This account follows a nanobody built against a secreted protein from *Puccinia*, the genus of rust fungi. Everything below, both the structures and the verdicts on binding, was computed; nothing was measured at the bench, and whether any of these molecules really binds is unknown.

The target chain reads: MQFLGISKGSLVVSMYLIVACTANTPYFECSTYPYCVTKDISVSPMKYNFLWATPTLATDTWTCNGALLHACCVHPTGFLNARKHKRPLILDSNQFYNTFQCTEV

The starting nanobody reads: EVQLVESGGGLVQPGGSLRLSCTASGMIFSRRVMGWYRQAPGNQRELAATISRSGITGYADSVKGRFTISRDKNTVYLQMNSLKPEDTAVYYCHLDLLTDREPDSGYWGQGTQVTVSS

This is the structural model for those sequences.
């Protein structure tokens, strides 16, 4: 596989910079309601734990810390209300995909 | 300052139709979700329909197939067909701002009464 090949130093530096940038600030687009989520697949139906998505300077663009999954929901989930009452928001997969029309992005 | 003005409510018989409109005045629609919420007496305000700046729509299950949300520049519309007595409520226009992602933030209209009764 020829690649890009290749001058040794240039390739290594380029790959390192790309990996470093993507590993530290994953962005996603969502023009509706963005969230960061964790997914618990050890139960059935699986459950999504909802967390705050951080806005960026770019239009409709959000970020999570690197371990969290990205969700975009057509309907608001009540996350802000849950946080005001100091409760976690946890949805099962039917609520995630059907009730609130969320997708992983 | 953003102001939201609703119109189009009224009294109709079951099976009838109404078209609500909401015009936003003031600066902006960038990065916004607009929507219609409704509140029957004694109940909490609930989502009926939303539309994003890019035109992505969402509907509560109770109204899906009967209501259609659309927008044209600074105005959002809710076409309500096949109305039922349980649709009776005050309908509120809502503009959700970038900084808050939930319906209890942003701007609300004053509400327009929809009554579906024989």
């Amino acid at each position: 596989m020829q690649f890009l090949g290749i001058s040794k130093g240039s390739l290594v530096v380029s790959m390192y910079l790309i990996v470093a940038c993507t590993a530290n600030t994953p962005y996603f687009e969502c023009s509706t309601y963005p969230y960061c989520v964790t997914k618990d697949i050890s139960v059935s139906p699986m459950k999504y734990n909802f967390l705050w998505a951080t806005p960026t300077l770019a239009t409709d663009t959000w970020t999570c810390n690197g371990a969290l999954l990205h969700a975009c929901c057509v309907h608001p989930t009540g996350f802000l209300n849950a946080r005001k009452h100091k409760r976690p928001l946890i949805l099962d997969s039917n609520q995630f995909y059907n009730t609130f029309q969320c997708t992983e992005v | 300052e953003v102001q939201l003005v609703e119109s189009g409510g009224g009294l109709v018989q079951p099976g009838g139709s109404l078209r609500l409109s909401c015009t936003a005045s003031g600066m902006i629609f960038s990065r916004r979700v607009m929507g219609w919420y409704r509140q029957a007496p004694g109940n909490q305000r609930e989502l009926a329909a939303t539309i994003s700046r890019s035109g992505i729509t969402g509907y509560a299950d109770s109204v899906k197939g009967r209501f259609t949300i659309s927008r044209d520049k600074n105005t959002v519309y809710l076409q309500m067909n096949s109305l039922k007595p349980e649709d009776t409520a005050v309908y509120y226009c809502h503009l959700d701002l970038l900084t808050d992602r939930e319906p209890d933030s942003g701007y609300w209209g004053q509400g327009t009464q929809v009554t579906v009764s024989s």

Residues are numbered sequentially along each chain, so nanobody positions may differ from the usual antibody schemes. The starting design had the ordinary framework and three binding loops, CDR1, CDR2 and CDR3. It did not sit convincingly anywhere: the model could not settle on a trustworthy placement, so its starting contacts deserve little weight.

## Mutant 1: Y59P

The replacement was Y59P, near the end of the binder's CDR2, and its predicted effect on the hold on the target was tighter. Y59 had no dependable contact to describe. P59 lightly touched H75, in a loop of the target. Proline restricts the backbone, which may have suited this stretch, but so slight a contact does not explain the gain. P59 joined the parent sequence.

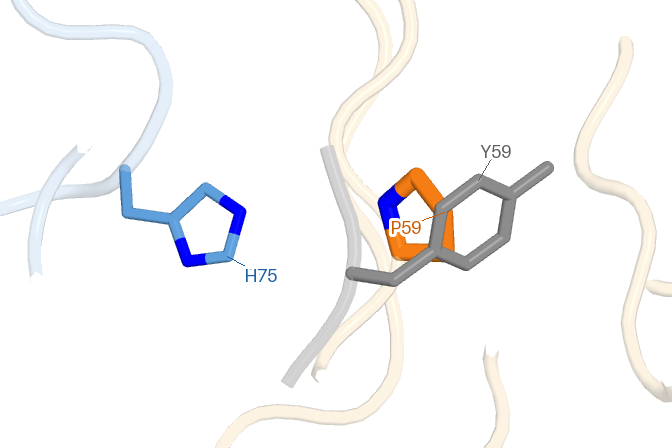
Y59P in close-up, with the old side chain in gray, the new one in orange and the target's H75 in blue. Only one of the repeated predictions is pictured each time, with dashes for its possible hydrogen bonds; the text follows the consensus of the predictions, so the two can differ.

## Mutant 2: V33I + T50V + E102D

Together, V33I in CDR1, T50V in CDR2 and E102D in CDR3 appeared to boost binding, by prediction. Both V33 and I33 packed against the target's T32 and Y33. V50 kept light contact with Y33 and V74 but lost T50's touch on P76, while D102 gained a faint contact with L80. The binder's D96 stopped packing on Y33. Isoleucine's extra bulk may have helped fill the surface beside Y33, but the three replacements were not separated. All were carried forward.

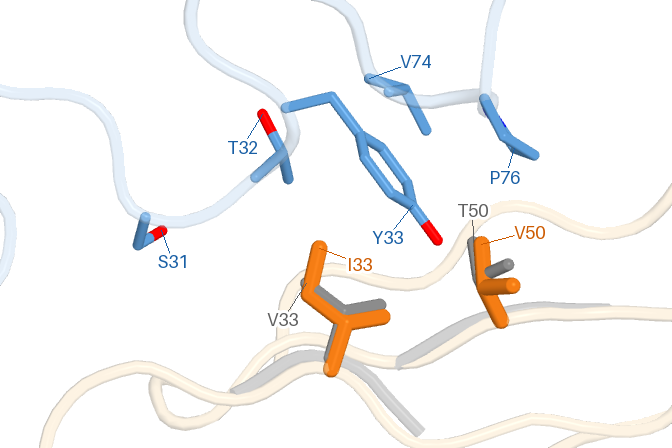
V33I and T50V in close-up, with the target's S31, T32, Y33, V74 and P76.

## Mutant 3: D104L

With D104L introduced into CDR3, binding to the target was predicted to weaken. In the parent sequence, D104 formed a salt bridge with K84, on a helix of the target. L104 made no lasting contact. The likely reason is charge: leucine cannot pair with a lysine as aspartate can. D104 stayed.

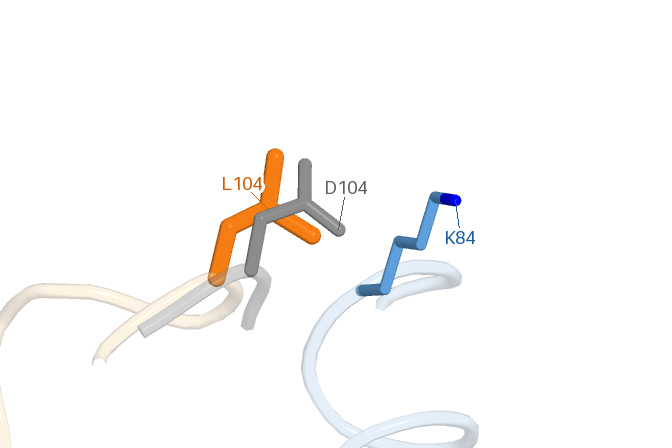
D104L in close-up, with the target's K84.

## Mutant 4: R32Y + S54R

For R32Y in CDR1 and S54R in CDR2, made together, predicted binding went up. Neither R32 nor Y32 held a steady contact with the target. S54 had hydrogen-bonded to the target's S31; R54 packed on S31 instead and formed a salt bridge with D60. Elsewhere, the binder's R31 gained a hydrogen bond to the backbone of T61. The new charge pairing may have contributed, but this mutant could not divide the credit between its two replacements. Both entered the parent sequence.

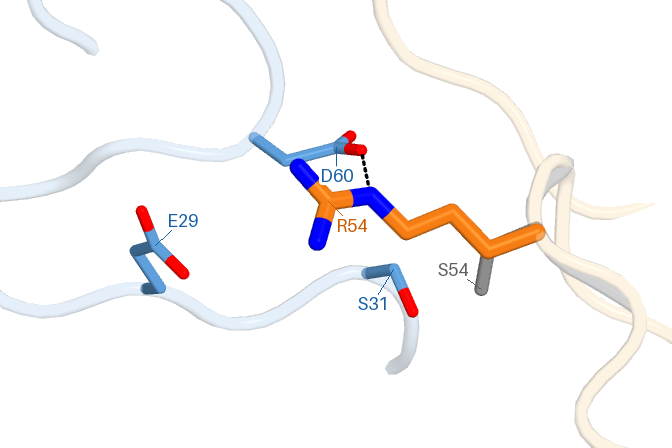
S54R in close-up, with the target's E29, S31 and D60.

## Mutant 5: R53N

The replacement was R53N, in CDR2, and the binder's predicted hold on the target became far looser. R53 had made a salt bridge with the target's D60, whereas N53 reached nothing steadily. The neighboring S52 also lost its hydrogen bond to S31. Asparagine is shorter and uncharged, so losing the attraction to D60 probably mattered, and R54 next door evidently did not make up for it. The parent sequence kept R53.

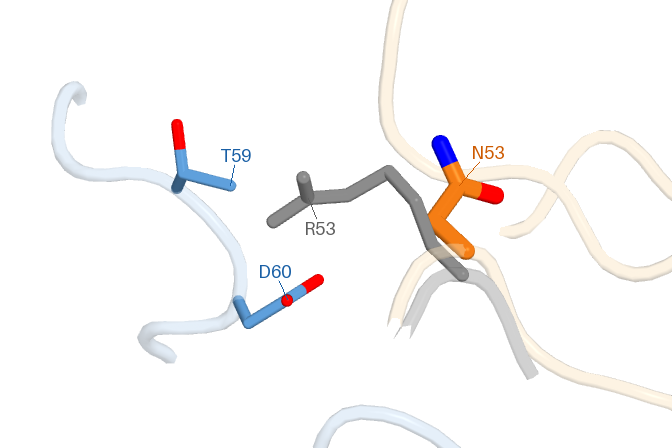
R53N in close-up, with the target's T59 and D60.

## Mutant 6: P59Y

Returning position 59 to tyrosine, P59Y, appeared to compromise binding in the model. The listed contact did not change: the backbone of residue 59 hydrogen-bonded to the target's H75 with either side chain. That bond therefore cannot explain the loss. Proline's restraint on the backbone may be part of the answer, though the contacts do not show it. P59 was retained.

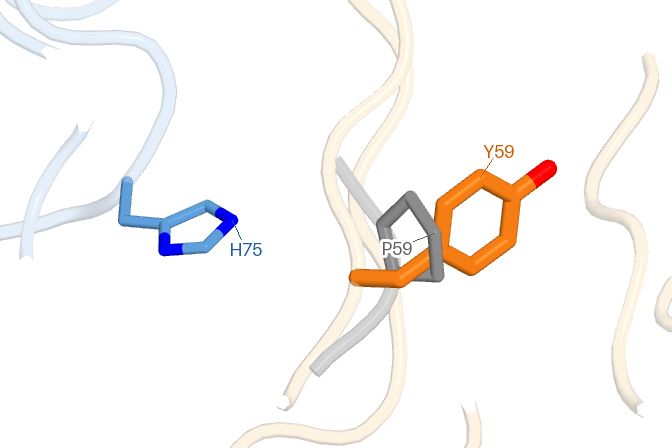
P59Y in close-up, with the target's H75.

## Mutant 7: P59L

With P59L introduced into the binder, binding was again predicted to weaken. Leucine, like proline, is nonpolar, and the backbone hydrogen bond to the target's H75 survived once more. Greasiness alone was therefore not enough at this CDR2 position. As with tyrosine, the contacts leave the decline unexplained, although leucine also lacks proline's rigidity. P59 remained in the parent sequence.

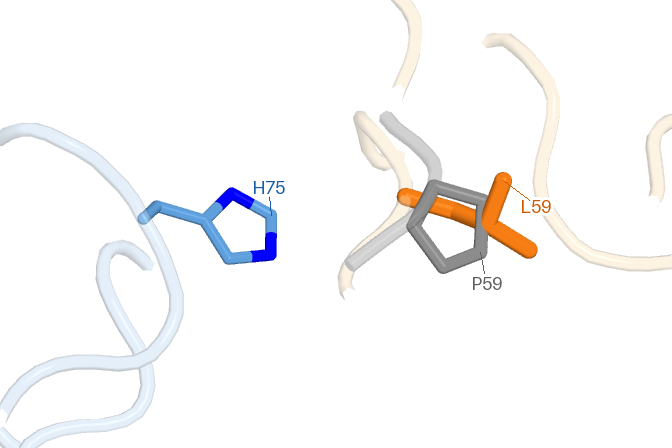
P59L in close-up, with the target's H75.

## Mutant 8: I56V + R101T

For I56V in CDR2 and R101T in CDR3, tried as a pair, predicted binding went down. V56 still packed on the target's T32, as I56 had. R101 had lain against W52, in a target loop, but T101 held no steady contact. The binder's R31 also lost its hydrogen bond to the backbone of T61. These losses may account for the weakening, but the pair does not show which replacement was responsible. Neither was kept.

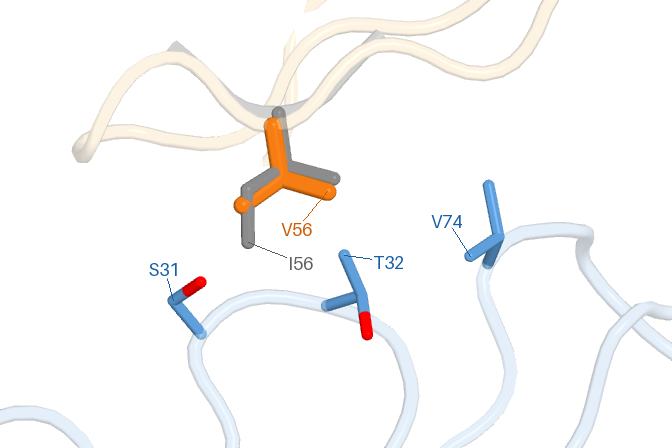
I56V in close-up, with the target's S31, T32 and V74.

## Mutant 9: L97D

The replacement was L97D, in CDR3, and the predicted hold on the target became tighter. Neither L97 nor D97 touched the target steadily. Around them, V50 began packing on the target's V74, while the framework residue L47 let go of P76. That exchange does not clearly explain the improvement. Aspartate is charged and leucine greasy, so the gain may have come from how the loop behaved rather than from a direct contact. D97 was carried forward.

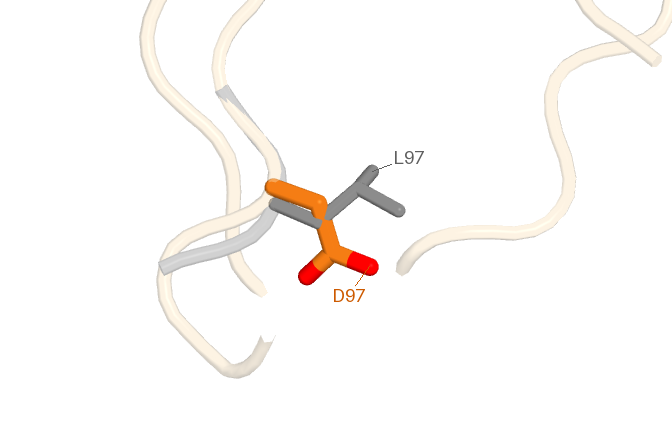
L97D in close-up, where no target residue is close enough to be drawn.

## Mutant 10: I56G + P103N

Together, I56G in CDR2 and P103N in CDR3 appeared to compromise binding badly, by prediction. In the parent sequence, I56 packed on the target's T32, and P103 packed on L80 and K84 of the helix. With both replaced, the model no longer gave a trustworthy placement. Glycine has no side chain to pack, and asparagine is more polar than proline, so lost nonpolar contact is a reasonable inference. Their separate shares are unknown, and the parent sequence stood.

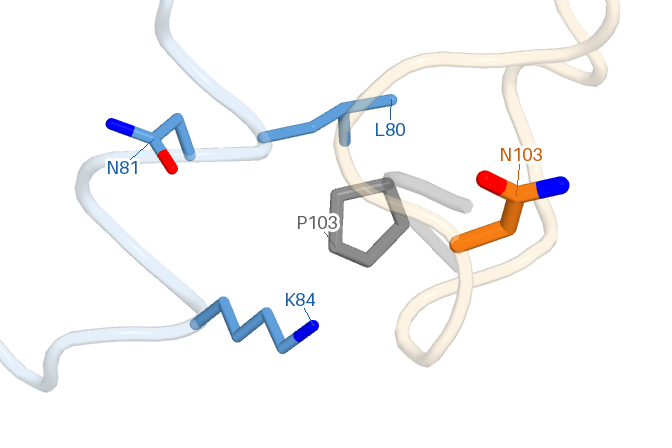
P103N in close-up, with the target's L80, N81 and K84.

## Mutant 11: R101S

With R101S introduced into CDR3, binding to the target was predicted to weaken. S101 still packed on the target's W52, as R101 had, but the binder's T99 lost its packing on W62. Serine is much smaller than arginine, so it may have covered less of the tryptophan even while touching it. This time the replacement stood alone, so the decline belonged to position 101. R101 was kept.

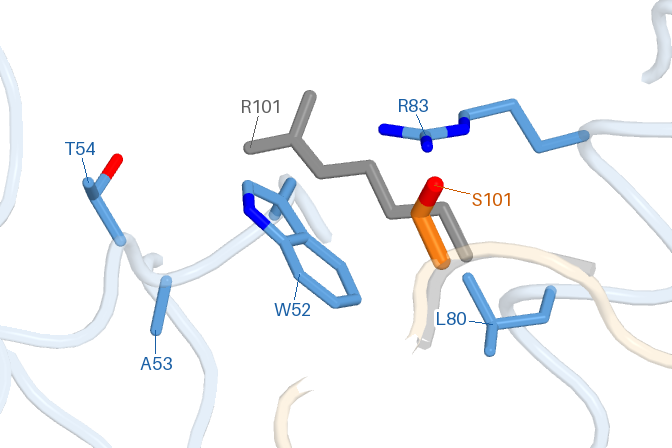
R101S in close-up, with the target's W52, A53, T54, L80 and R83.

## Mutant 12: S30T

For S30T, in CDR1, predicted binding stayed about where it was. S30 had only grazed the target's T59; T30 did the same and added a light touch on D60. Serine and threonine are both small and carry a hydroxyl group, so a muted response at the edge of the interface was unsurprising. The parent sequence kept S30.

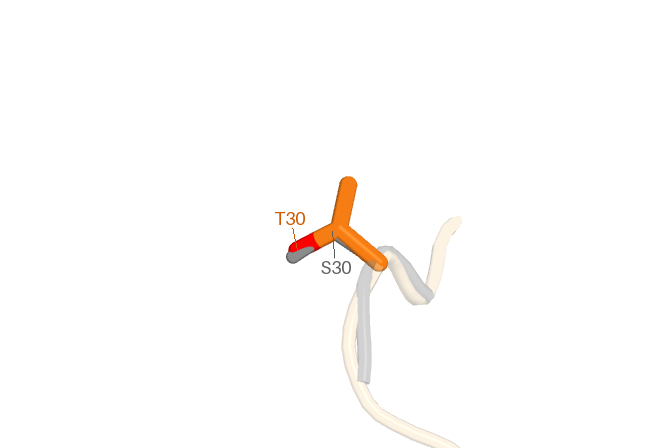
S30T in close-up, where no target residue is close enough to be drawn.

## Mutant 13: L98N

The replacement was L98N, in CDR3, and the predicted hold on the target became far looser. L98 had packed against two of the target's aromatic residues, Y33 and W62. With N98, the model lost its confident placement altogether. Asparagine's polar side chain is probably a poor substitute for leucine against those rings. L98 stayed in the parent sequence.

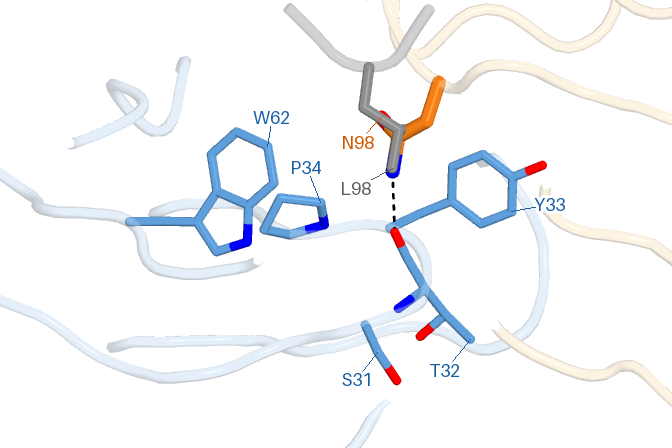
L98N in close-up, with the target's S31, T32, Y33, P34 and W62.

## Mutant 14: R31L

By prediction, R31L in CDR1 appeared to compromise binding severely. R31 had packed on the target's P55 and W62 while its side chain hydrogen-bonded to the backbone of T56, A58 and T61. L31 still packed on W62, along with T59 and D60, but could form none of those hydrogen bonds. Their loss is the likeliest reason for the drop. V50 also lost V74, and T99 lost W62. The parent sequence kept R31.

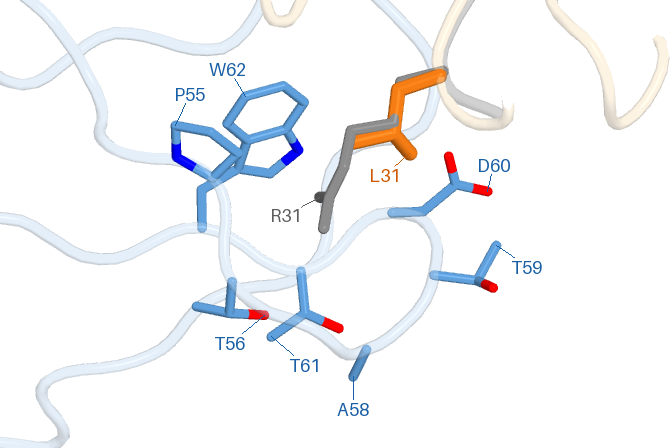
R31L in close-up, with the target's P55, T56, A58, T59, D60, T61 and W62.

## Mutant 15: R54S

With R54S introduced into CDR2, binding was predicted to stay about the same. R54 had packed on the target's S31 and D60; S54 hydrogen-bonded to S31 instead. D96 regained packing on Y33, while V50 lost V74 and P103 lost L80. The small polar residue may have exchanged one modest contribution for another. Arginine therefore seemed dispensable here in this version of the binder, but R54 remained in the parent sequence.

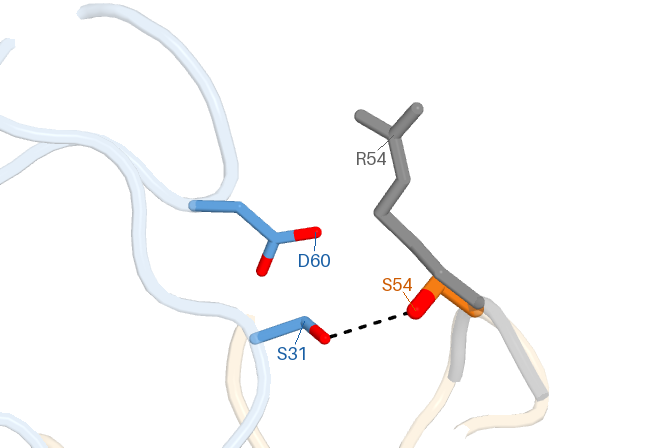
R54S in close-up, with the target's S31 and D60.

## Mutant 16: D96F

For D96F, in CDR3, predicted binding went up. D96 had hydrogen-bonded to the target's Y33; F96 gave that up and packed on L80, on the helix. S52 and L98 also gained packing on T32. Phenylalanine's large nonpolar ring probably suited the leucine better than a charged aspartate would. F96 was carried forward.

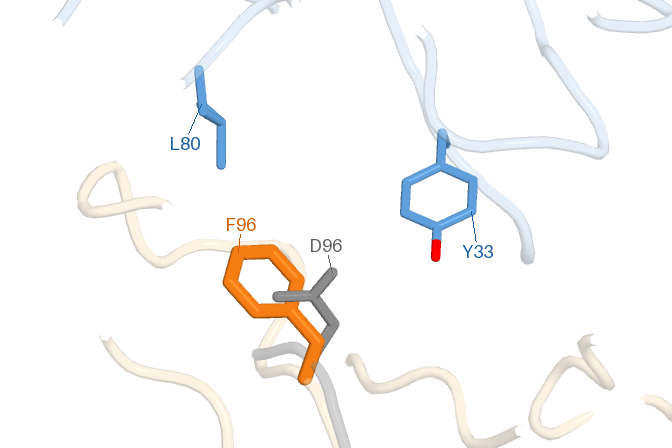
D96F in close-up, with the target's Y33 and L80.

## The final design

The overall best was this last parent sequence, which carried Y59P, V33I, T50V, E102D, R32Y, S54R, L97D and D96F. Its predicted binding was far better than the start's, and the model now placed it with confidence.

The final nanobody reads: EVQLVESGGGLVQPGGSLRLSCTASGMIFSRYIMGWYRQAPGNQRELAAVISRRGITGPADSVKGRFTISRDKNTVYLQMNSLKPEDTAVYYCHLFDLTDRDPDSGYWGQGTQVTVSS

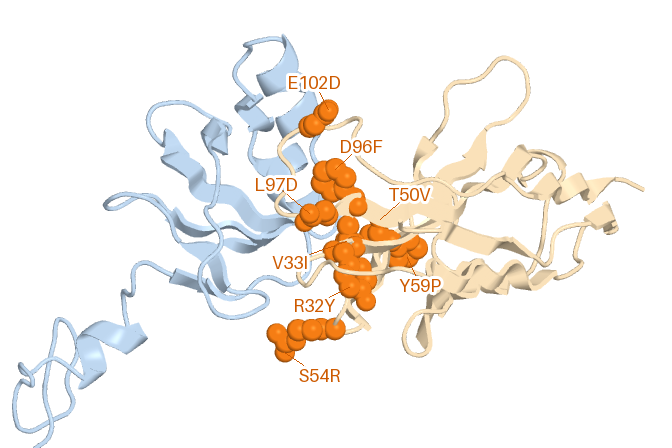
The whole final complex, with the target in pale blue, the binder in pale orange and the side chains that differ from the start as orange spheres.

## What this target wants from a binder

The predictions favor a binder that combines well-placed charge with nonpolar packing. R31 is a key position: it needs a side chain that can pack near P55 and W62 while hydrogen-bonding to the target's backbone, and leucine did only the packing. R53 should stay positive to face D60, and D104 negative to face K84. Position 54 is more forgiving, since arginine and serine came out about equal.

In CDR3, L98 should remain nonpolar against Y33 and W62, and a large nonpolar residue at 96 suits L80. R101 is worth keeping beside W52; serine was predicted to be worse there, and threonine also fared badly, though alongside I56V. I56 and P103 appear useful for packing, but their losses were never tested separately.

Proline is favored at 59 over both tyrosine and leucine, and aspartate over leucine at 97, although the contacts explain neither preference. The benefits of I33, V50, D102 and Y32 remain tied to the combinations in which they arrived. Above all, the predictions advise against removing the charges at 31, 53 and 104, or placing a polar side chain at 98.